The target is a ribosomal protein L11 methyltransferase from Lactobacillales, the enzyme that methylates ribosomal protein L11; the chain modelled here may be only one domain of it. Its sequence is: HPLRVSRFLTIVPKWEHYTPQQPDELVLTLDPGMAFGTDTHPTTQLMLSLLESLVRGGETMIDVGTGSGILAIAAERLGVSQILATDVDEIAVKNAQANIALNPVSHITVKA

The site considered here is a patch built mostly from loops, with contributions from two helices and one strand. It mixes several kinds of chemistry. Phe8, Leu26, Leu54 and Leu78 offer greasy surface, Asp24, Glu52 and Glu59 are acidic, and Arg56 and Arg77 are basic. Gly57, Gly58 and Gly79 have no side chains to cover their backbone, so a binder can reach it there.

The binder is a nanobody, a single antibody domain that usually meets its target through three loops, CDR1, CDR2 and CDR3. Its residues are numbered straight along the chain. The starting design is: EVQLVESGGGLVQAGGSLRLSCVASGIDLSIYVNAWYRQPPGNERDWVATIRATRTRYADSVKGRFTVSRDNAKNTLYLQMNSLEPEDTATYYCWDSPNNIWGQGTLVTVSS

Backbone model:
Amino acid sequence: HPLRVSRFLTIVPKWEHYTPQQPDELVLTLDPGMAFGTDTHPTTQLMLSLLESLVRGGETMIDVGTGSGILAIAAERLGVSQILATDVDEIAVKNAQANIALNPVSHITVKA
Amino acid sequence: EVQLVESGGGLVQAGGSLRLSCVASGIDLSIYVNAWYRQPPGNERDWVATIRATRTRYADSVKGRFTVSRDNAKNTLYLQMNSLEPEDTATYYCWDSPNNIWGQGTLVTVSS
Repeated sequence: HPLRVSRFLTIVPKWEHYTPQQPDELVLTLDPGMAFGTDTHPTTQLMLSLLESLVRGGETMIDVGTGSGILAIAAERLGVSQILATDVDEIAVKNAQANIALNPVSHITVKA
Repeated sequence: EVQLVESGGGLVQAGGSLRLSCVASGIDLSIYVNAWYRQPPGNERDWVATIRATRTRYADSVKGRFTVSRDNAKNTLYLQMNSLEPEDTATYYCWDSPNNIWGQGTLVTVSS
């Protein structure tokens, strides 16, 4: 099921069809594999809400321990101009790259 | 082939108003995030305002005096600047999220 993180952010599994309920609603599409539970964790939701309140547009960002890539994806959708997403776990790097491909983003670099 | 062109800058007396325009070509401004920044002489580029869909945000120093808007039919971003102060003197730049590009800038000089 889609998860509304805030009035303006919604996490949707890649196989679901979801229509935004507001014109400024951002839909973040993720593969719900092993990482889906982590992406719905309250800590992740809090970080997404903070990101939503802090991004101004045009800044750069480093996302250390990116995991599924969800914060980096959200950041670009909110207006961050360039993101370096890092994780020491090669499985996390591959998952982040796969999730990035599901979203309309192009300014994220993922490194191990 | 993607270009942002700012215009509308000039010399204005304190208390006056100006409207800046940023015309986009090769891209569609309506889809993503657009922002205005300004660079005072000899200083770093500072954030001024951001528009995302229907939501606008402003730097504290311009809140209540500046209004950002977008005309999707003309593919143009606007900045209405009222109650101008000498501290508003700067080169003003527009920025576009999907392409991470900046315009060439338009100079605003506010005389006391």

Every structure and every binding effect described here is a computed prediction, and none has been measured. The starting design's placement on the target is too uncertain for its contacts to be read. Each candidate is built on the best design so far and compared with it.

## Candidate 1: Y32L

Incorporating Y32L, in CDR1, is predicted to reduce affinity. Neither the tyrosine nor its replacement has a reliably modelled position, so no contact can be blamed. Leucine keeps the greasy character but gives up the aromatic ring and the hydroxyl group, and my inference is that one or both are useful here. The starting design remains the best design so far.

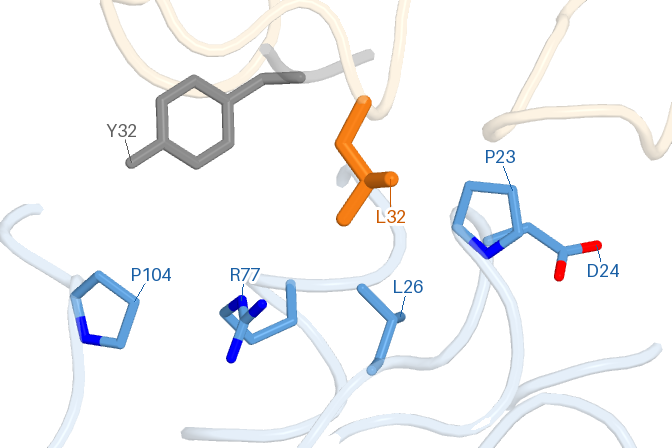
Close-up of Y32L, with the old side chain in gray, the new one in orange and target residues including Asp24, Leu26 and Arg77 in blue. Each close-up shows one of several predicted models, with close polar atoms joined by dashes; a bond that most other predictions lack is treated as absent in the text.

## Candidate 2: R52Q with R55I

Two CDR2 arginines are replaced together, R52Q and R55I, and the predicted grip of this variant on the target loosens. The pair removes two positive charges, one in exchange for a neutral polar side chain and the other for a greasy one. With acidic residues in the patch, losing positive charge may be costly, but the model shows no dependable contacts and cannot say which replacement matters. The starting design is kept.

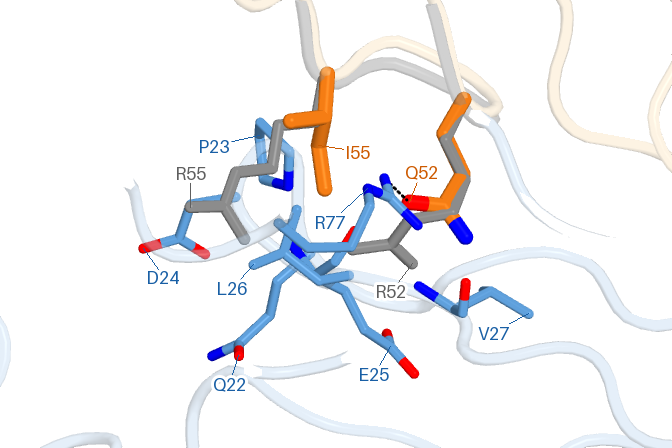
R52Q and R55I in close-up, the old binder laid onto the new pose, with target residues including Asp24, Glu25 and Arg77.

## Candidate 3: W95H

The W95H variant, modelled in complex with the target, is seemingly no different as a binder. Residue 95 opens CDR3, and the replacement trades a large aromatic side chain for a smaller, more polar one. Histidine is still a flat aromatic ring, which may be why the change is tolerated. The contacts are unresolved both before and after, so that stays a guess. With no gain to carry forward, the starting design stands.

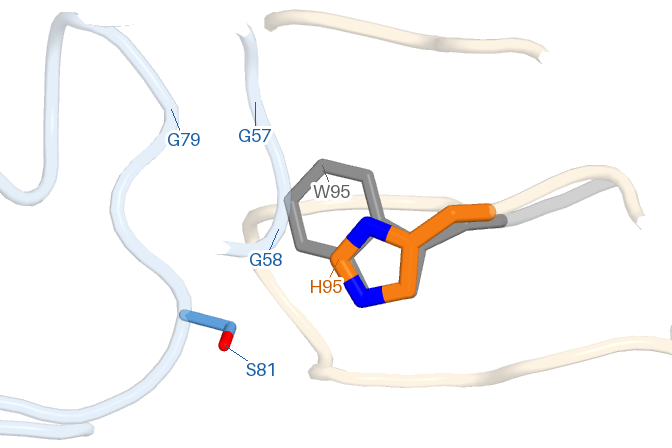
Close-up of W95H, with target residues Gly57, Gly58, Gly79 and Ser81.

## Candidate 4: V33Y with W95H

W95H returns, now joined by V33Y in CDR1. The way I see it, V33Y with W95H is a predicted loss for binding. W95H alone makes little difference, so suspicion falls on V33Y, although the two could also interfere with each other. Tyrosine is much bulkier than valine, and I infer that position 33 may lack room for it. No trustworthy contacts are available to test this, and the starting design is retained.

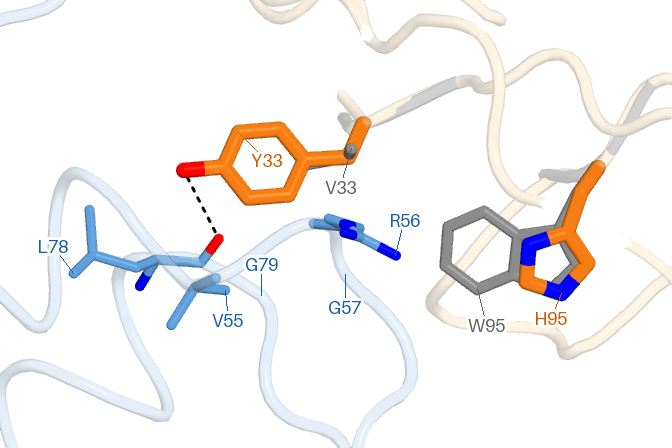
V33Y and W95H in close-up, the old binder laid onto the new pose, with target residues including Arg56, Gly57 and Leu78.

## Candidate 5: A53H with S97K

If A53H in CDR2 and S97K in CDR3 are made together, binding to the target is likely to be poorer. Both replacements put a larger side chain where a small one was, and S97K also adds a positive charge. Arg77 belongs to the same patch, so repulsion is conceivable, as is simple crowding. The modelled interface is too unsettled to choose between them or to divide the blame. The starting design is still the reference.

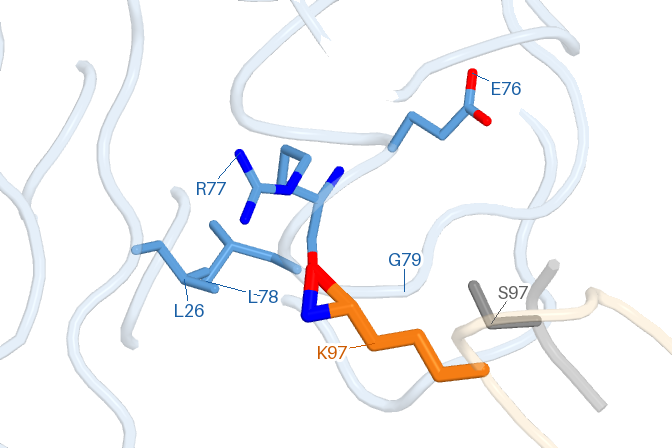
Close-up of S97K from this candidate, with target residues including Glu76, Arg77 and Gly79.

## Candidate 6: V33T with A53P

Our calculations indicate that V33T in CDR1, combined with A53P in CDR2, favors complex formation with the target. The binder now settles into a readable position. Thr33 hydrogen-bonds to the backbone of the target's Leu78, and Pro53 rests against Asp24. Threonine is close to valine in size but carries a hydroxyl, which plausibly suits a spot facing exposed backbone. The replacements are not tested separately, so they share the credit. This pair is carried forward as the best design so far.

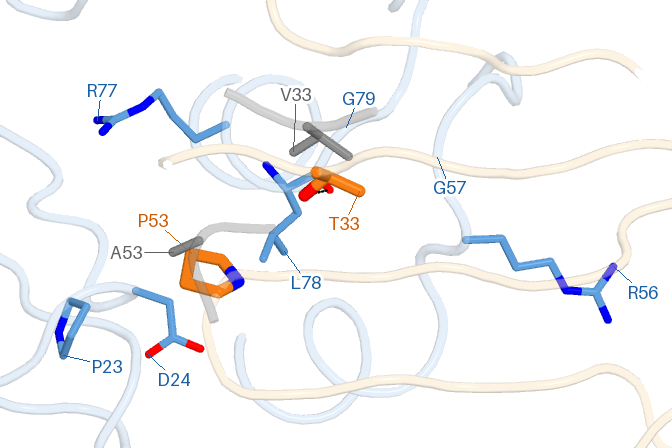
Close-up of V33T and A53P, with target residues including Asp24, Arg56 and Leu78.

## Candidate 7: T50Q with R55G

Incorporating T50Q and R55G, both in CDR2, is predicted to reduce affinity sharply. In the best design so far, Thr50 hydrogen-bonds to the backbone of Arg56 and lies against that residue. Arg55 covers Phe8 and forms salt bridges with Asp24 and Glu52. After the change the pose is no longer dependable. Glycine has no side chain with which to replace any of arginine's contacts, a likely part of the loss, but T50Q may contribute just as much. The double replacement is dropped.

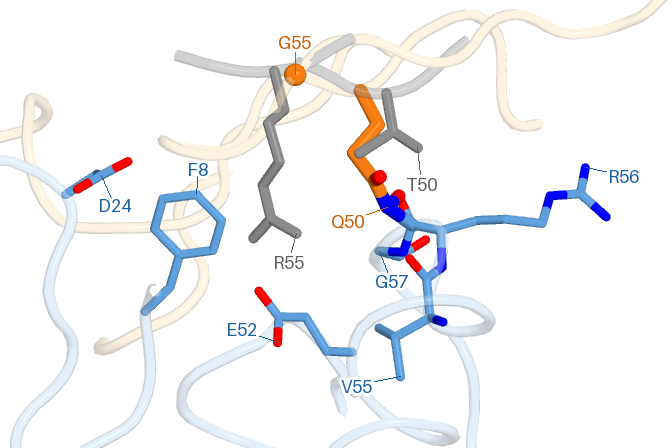
T50Q and R55G in close-up, with target residues including Phe8, Asp24, Glu52 and Arg56.

## Candidate 8: R55K with P98W

With R55K in CDR2 and P98W in CDR3, the predicted grip of the variant on the target neither tightens nor loosens appreciably. Arg55 gives up its cover over Phe8 and its salt bridges to Asp24 and Glu52, and Lys55 forms no lasting contact in their place. Pro98 only grazes His107, and Trp98 finds no stable partner either. Elsewhere, Tyr32 comes to lie on Leu78 and Asn100 hydrogen-bonds to His107, which may make up the difference. The best design so far does not change.

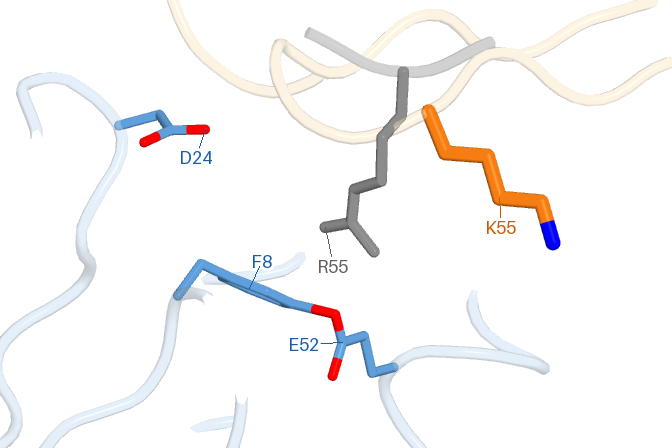
Close-up of R55K from this candidate, with target residues Phe8, Asp24 and Glu52.

## Candidate 9: A35N with T50N

The variant carrying A35N and T50N, modelled in complex with the target, is seemingly a much weaker binder. Ala35, in CDR1, has only marginal contact with the target's Arg56 and Gly57. Thr50 does more, with its hydrogen bond to the backbone of Arg56 and its packing on the same residue. Neither asparagine can be placed with confidence. Both are larger and more polar than what they replace, so a poor fit in a close-packed spot is a fair inference, though the pair cannot be split. It goes no further.

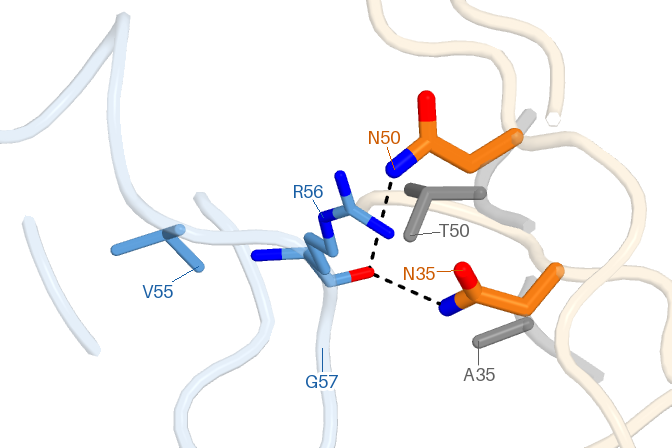
T50N and A35N in close-up, with target residues Val55, Arg56 and Gly57.

## Candidate 10: R52Q

The way I see it, R52Q, now tried alone in CDR2, is a predicted gain for binding. Arg52 hydrogen-bonds to the backbone of Val55 and Leu78, while Gln52 only brushes those residues. Arg55 also loses its salt bridge with Glu52. In return, Ile31 packs against Pro23 and Asp24, and Tyr32 against Phe8. The greasy contacts from CDR1 seem to outweigh the polar ones given up, although that balance is inferred. R52Q joins V33T and A53P in the best design so far.

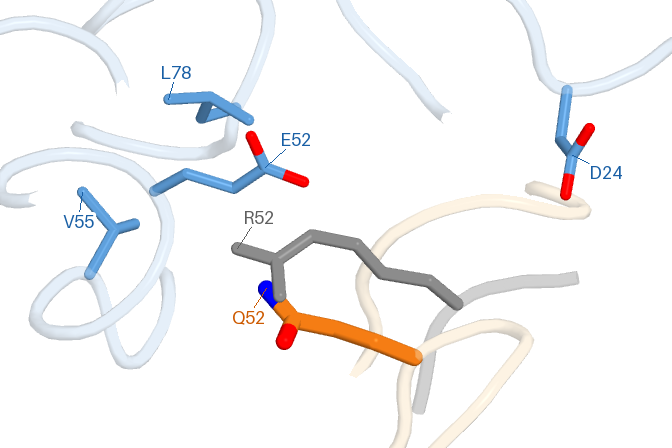
Close-up of R52Q, with target residues Asp24, Glu52, Val55 and Leu78.

## Candidate 11: R57Y

If R57Y is made in CDR2, binding to the target is likely to be much poorer. Arg57 hydrogen-bonds to the backbone of Ser53, Leu54 and Val55, and it does so despite sitting near the like-charged Arg56. Tyr57 has no dependable position. Tyrosine has a single hydroxyl with which to hydrogen-bond, so it probably cannot satisfy the same stretch of backbone. This is a single replacement, so the loss belongs to position 57. Arg57 stays.

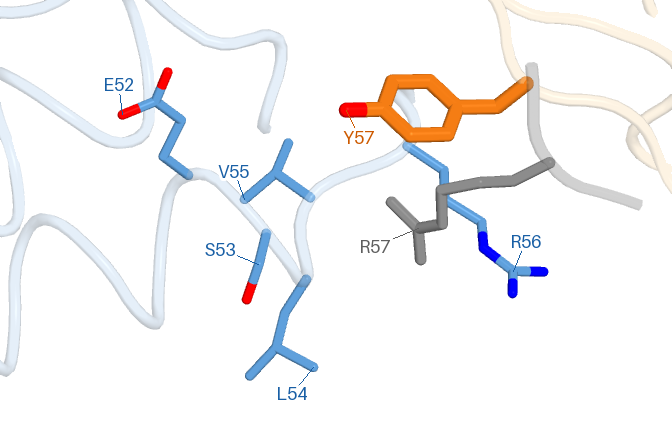
R57Y in close-up, with target residues including Ser53, Leu54, Val55 and Arg56.

## Candidate 12: T50K with R57D

Our calculations indicate that T50K with R57D, both in CDR2, strongly disfavors complex formation with the target. Two anchors go at once: Thr50, bonded to the backbone of Arg56 and packed on it, and Arg57, bonded to the backbone of Ser53, Leu54 and Val55. The new pose cannot be trusted. Asp57 might have been expected to attract Arg56, but any such attraction evidently does not rescue the pair. Aspartate is also far shorter than arginine, so lost reach is a reasonable inference. The best design so far is unchanged.

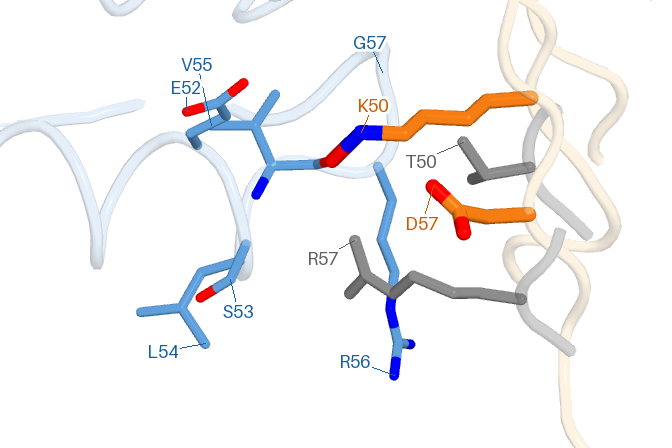
Close-up of T50K and R57D, with target residues including Ser53, Leu54, Val55 and Arg56.

## Candidate 13: Y32T with S97G

Incorporating Y32T in CDR1 and S97G in CDR3 is predicted to reduce affinity greatly. Tyr32 lies across Phe8, Leu26 and Leu78, whereas Ser97 makes only light contact with Arg77 and Gly79. Neither new residue is placed reliably. Threonine is too small to cover three greasy neighbors, which makes Y32T the likelier culprit, but S97G is not cleared. Both original residues are kept.

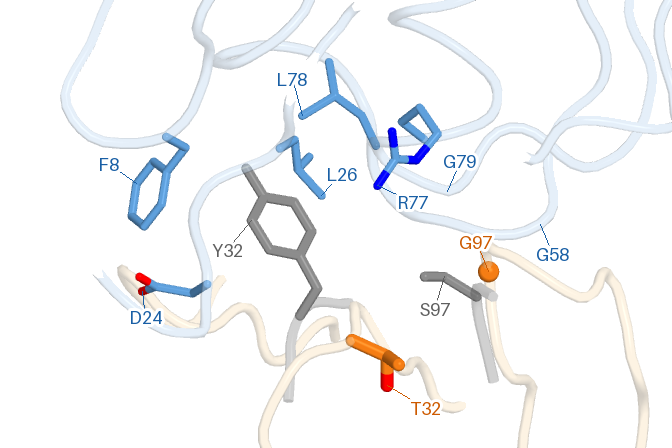
Y32T and S97G in close-up, the variant laid onto the earlier design's pose, with target residues including Phe8, Leu26, Arg77 and Leu78.

## Candidate 14: Y32D with R55Y

With Y32D in CDR1 and R55Y in CDR2, the predicted grip of the variant on the target loosens dramatically. Tyr32 again starts from its place on Phe8, Leu26 and Leu78. Arg55 hydrogen-bonds to the backbone of Glu52 and Ser53 and packs on Ser53. No dependable pose survives the change. A charged aspartate is a poor match for a greasy surface, which probably accounts for some of the loss, while the share due to R55Y is unknown. The pair is set aside.

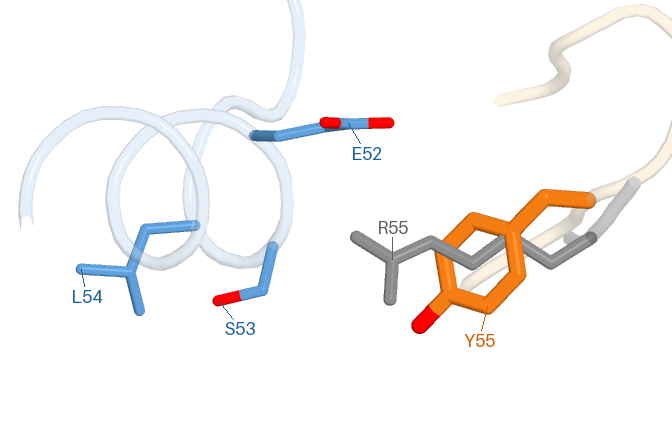
Close-up of R55Y from this candidate, the variant laid onto the earlier design's pose, with target residues Glu52, Ser53 and Leu54.

## Candidate 15: I31V with S97D

The variant with I31V in CDR1 and S97D in CDR3, modelled in complex with the target, is seemingly a far weaker binder. Ile31 packs on Pro23 and Asp24, and Ser97 lightly touches Arg77 and Gly79. Both contacts become unreadable in the variant. Valine is only slightly smaller than isoleucine, and Asp97 could in principle attract Arg77, so the contacts do not explain so large a drop. Nor can it be assigned to one replacement. The best design so far holds its place.

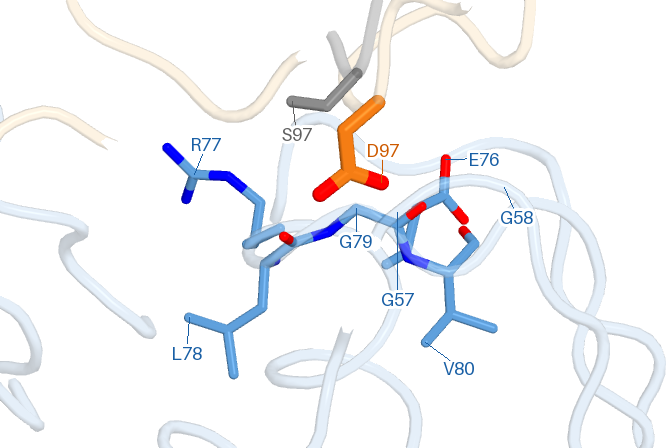
S97D from this candidate in close-up, the variant laid onto the earlier design's pose, with target residues including Glu76, Arg77 and Gly79.

## Candidate 16: N100G

The way I see it, N100G, in CDR3, is predicted to be a non-event for binding. Asn100 hydrogen-bonds to the backbone of Ser81 and to His107, and packs on both. Gly100 merely skims His107. Arg55 also loses its hydrogen bond to the backbone of Ser53. Against that, Ser97 now packs on Gly79 and hydrogen-bonds to its backbone, which may offset part of the cost. Asparagine's contacts at this edge seem dispensable. The replacement is not carried forward.

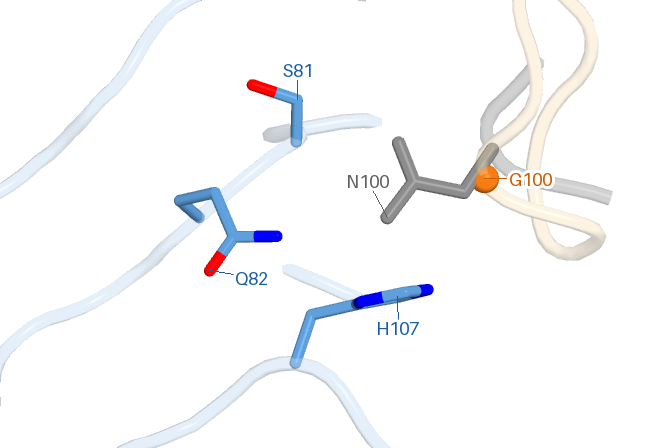
Close-up of N100G, with target residues Ser81, Gln82 and His107.

## Candidate 17: P98R with N100G

If P98R is added to N100G, both in CDR3, binding to the target is likely to be far better. N100G alone changes little, so the gain depends on P98R, at least in this pairing. Yet Arg98, like Pro98 before it, makes no lasting contact with the target. Asn100's bonds to Ser81 and His107 are lost as before. Arg57 gives up its hydrogen bond to the backbone of Leu54 and packs on Arg56 instead. None of this accounts for so large an effect. Both replacements enter the best design so far.

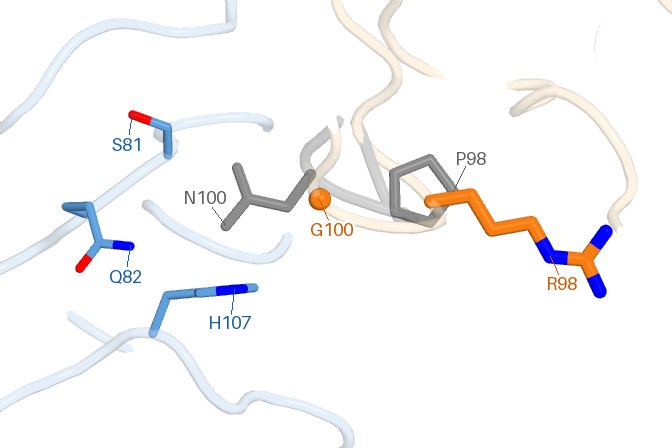
N100G and P98R in close-up, with target residues Ser81, Gln82 and His107.

## Candidate 18: I31G with R55I

Our calculations indicate that I31G in CDR1 with R55I in CDR2 strongly disfavors complex formation with the target. Ile31 loses its packing on Pro23 and Asp24, and Arg55 its hydrogen bonds to the backbone of Glu52 and Ser53. Neither replacement makes a lasting contact, and Arg57 no longer packs on Arg56. Glycine offers no greasy surface and isoleucine's side chain cannot hydrogen-bond, so both losses make chemical sense, though their shares are unknown. The design from candidate 17 stands.

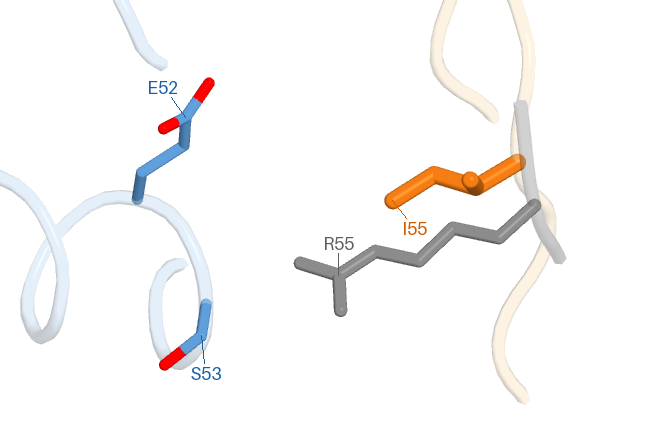
Close-up of R55I from this candidate, with target residues Glu52 and Ser53.

## Candidate 19: R57H

Incorporating R57H in CDR2 is predicted to reduce affinity severely. Arg57 hydrogen-bonds to the backbone of Ser53 and Val55 and packs on Arg56, and His57 has no reliable position from which to do either. Histidine can hydrogen-bond, but it is shorter than arginine and offers fewer groups for it, a plausible reason for the loss. The best design so far is unchanged.

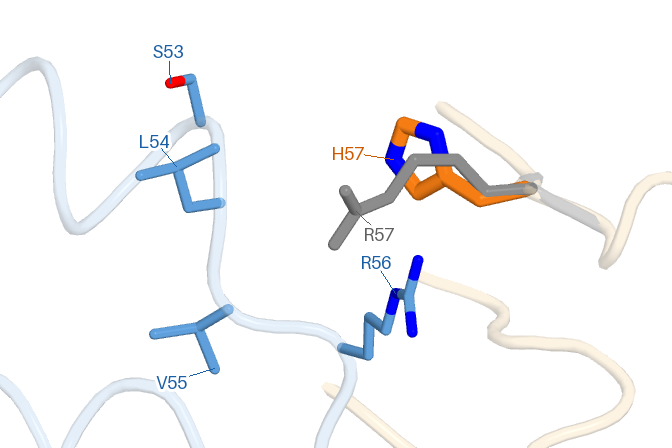
R57H in close-up, the variant laid onto the earlier design's pose, with target residues Ser53, Leu54, Val55 and Arg56.

## The overall best design

The best design overall is the one from candidate 17. It carries V33T, R52Q, A53P, P98R and N100G, and is predicted to bind far better than the starting design. Its modelled interface merits moderate confidence. The final sequence is: EVQLVESGGGLVQAGGSLRLSCVASGIDLSIYTNAWYRQPPGNERDWVATIQPTRTRYADSVKGRFTVSRDNAKNTLYLQMNSLEPEDTATYYCWDSRNGIWGQGTLVTVSS

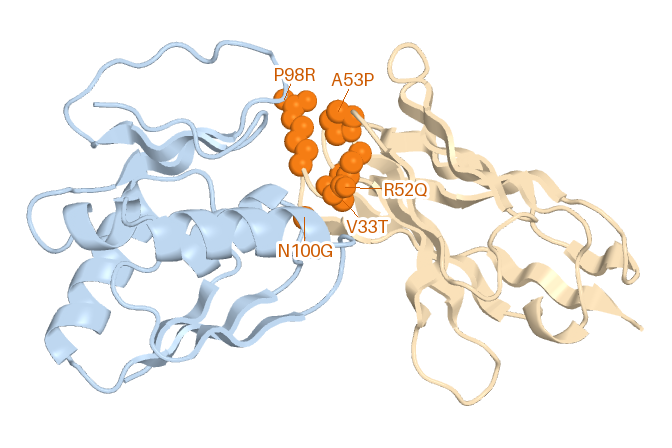
The whole final complex, with the target in pale blue, the binder in pale orange and the side chains that differ from the start as orange spheres.

## What this target wants from a binder

The predictions favor a binder that covers the greasy patches and hydrogen-bonds to the exposed backbone between them. Position 57 gives the clearest lesson. It wants arginine, which reaches the backbone of Ser53 and Val55; tyrosine and histidine each fail there alone, and aspartate fails alongside T50K.

Position 32 favors tyrosine, spread over Phe8, Leu26 and Leu78. Leucine is worse by itself, and threonine and aspartate appear only in losing pairs. Next to it, Ile31 packs on Pro23 and Asp24, and both pairs that shorten it lose badly. Thr33 bonds to the backbone of Leu78, while tyrosine at that position looks too bulky.

In CDR2, a compact threonine at position 50 suits the contact with Arg56. Glutamine, asparagine and lysine all coincide with large losses, though always with a partner. Arg55 is useful but less clear-cut: lysine is tolerated in one pair, whereas glycine, tyrosine and isoleucine appear only in losing ones. Pro53 packs on Phe8 and Asp24 in the final model, and Gln52 is favored over arginine once Thr33 and Pro53 are present.

In CDR3, Trp95 packs on Gly57, Gly58, Gly79 and Ser81 in the final model, yet histidine made little difference in the starting design, so its importance remains open. Ser97 has been changed only in losing pairs. Arg98 brings a large predicted gain alongside Gly100, for reasons the contacts do not show. The framework helps too, with Tyr37, Trp47 and Trp102 resting on the stretch from Arg56 to Gly58.

What to avoid, on these predictions, is shortening or removing Arg57, putting small or charged side chains where Tyr32 meets the greasy patch, and enlarging Thr50.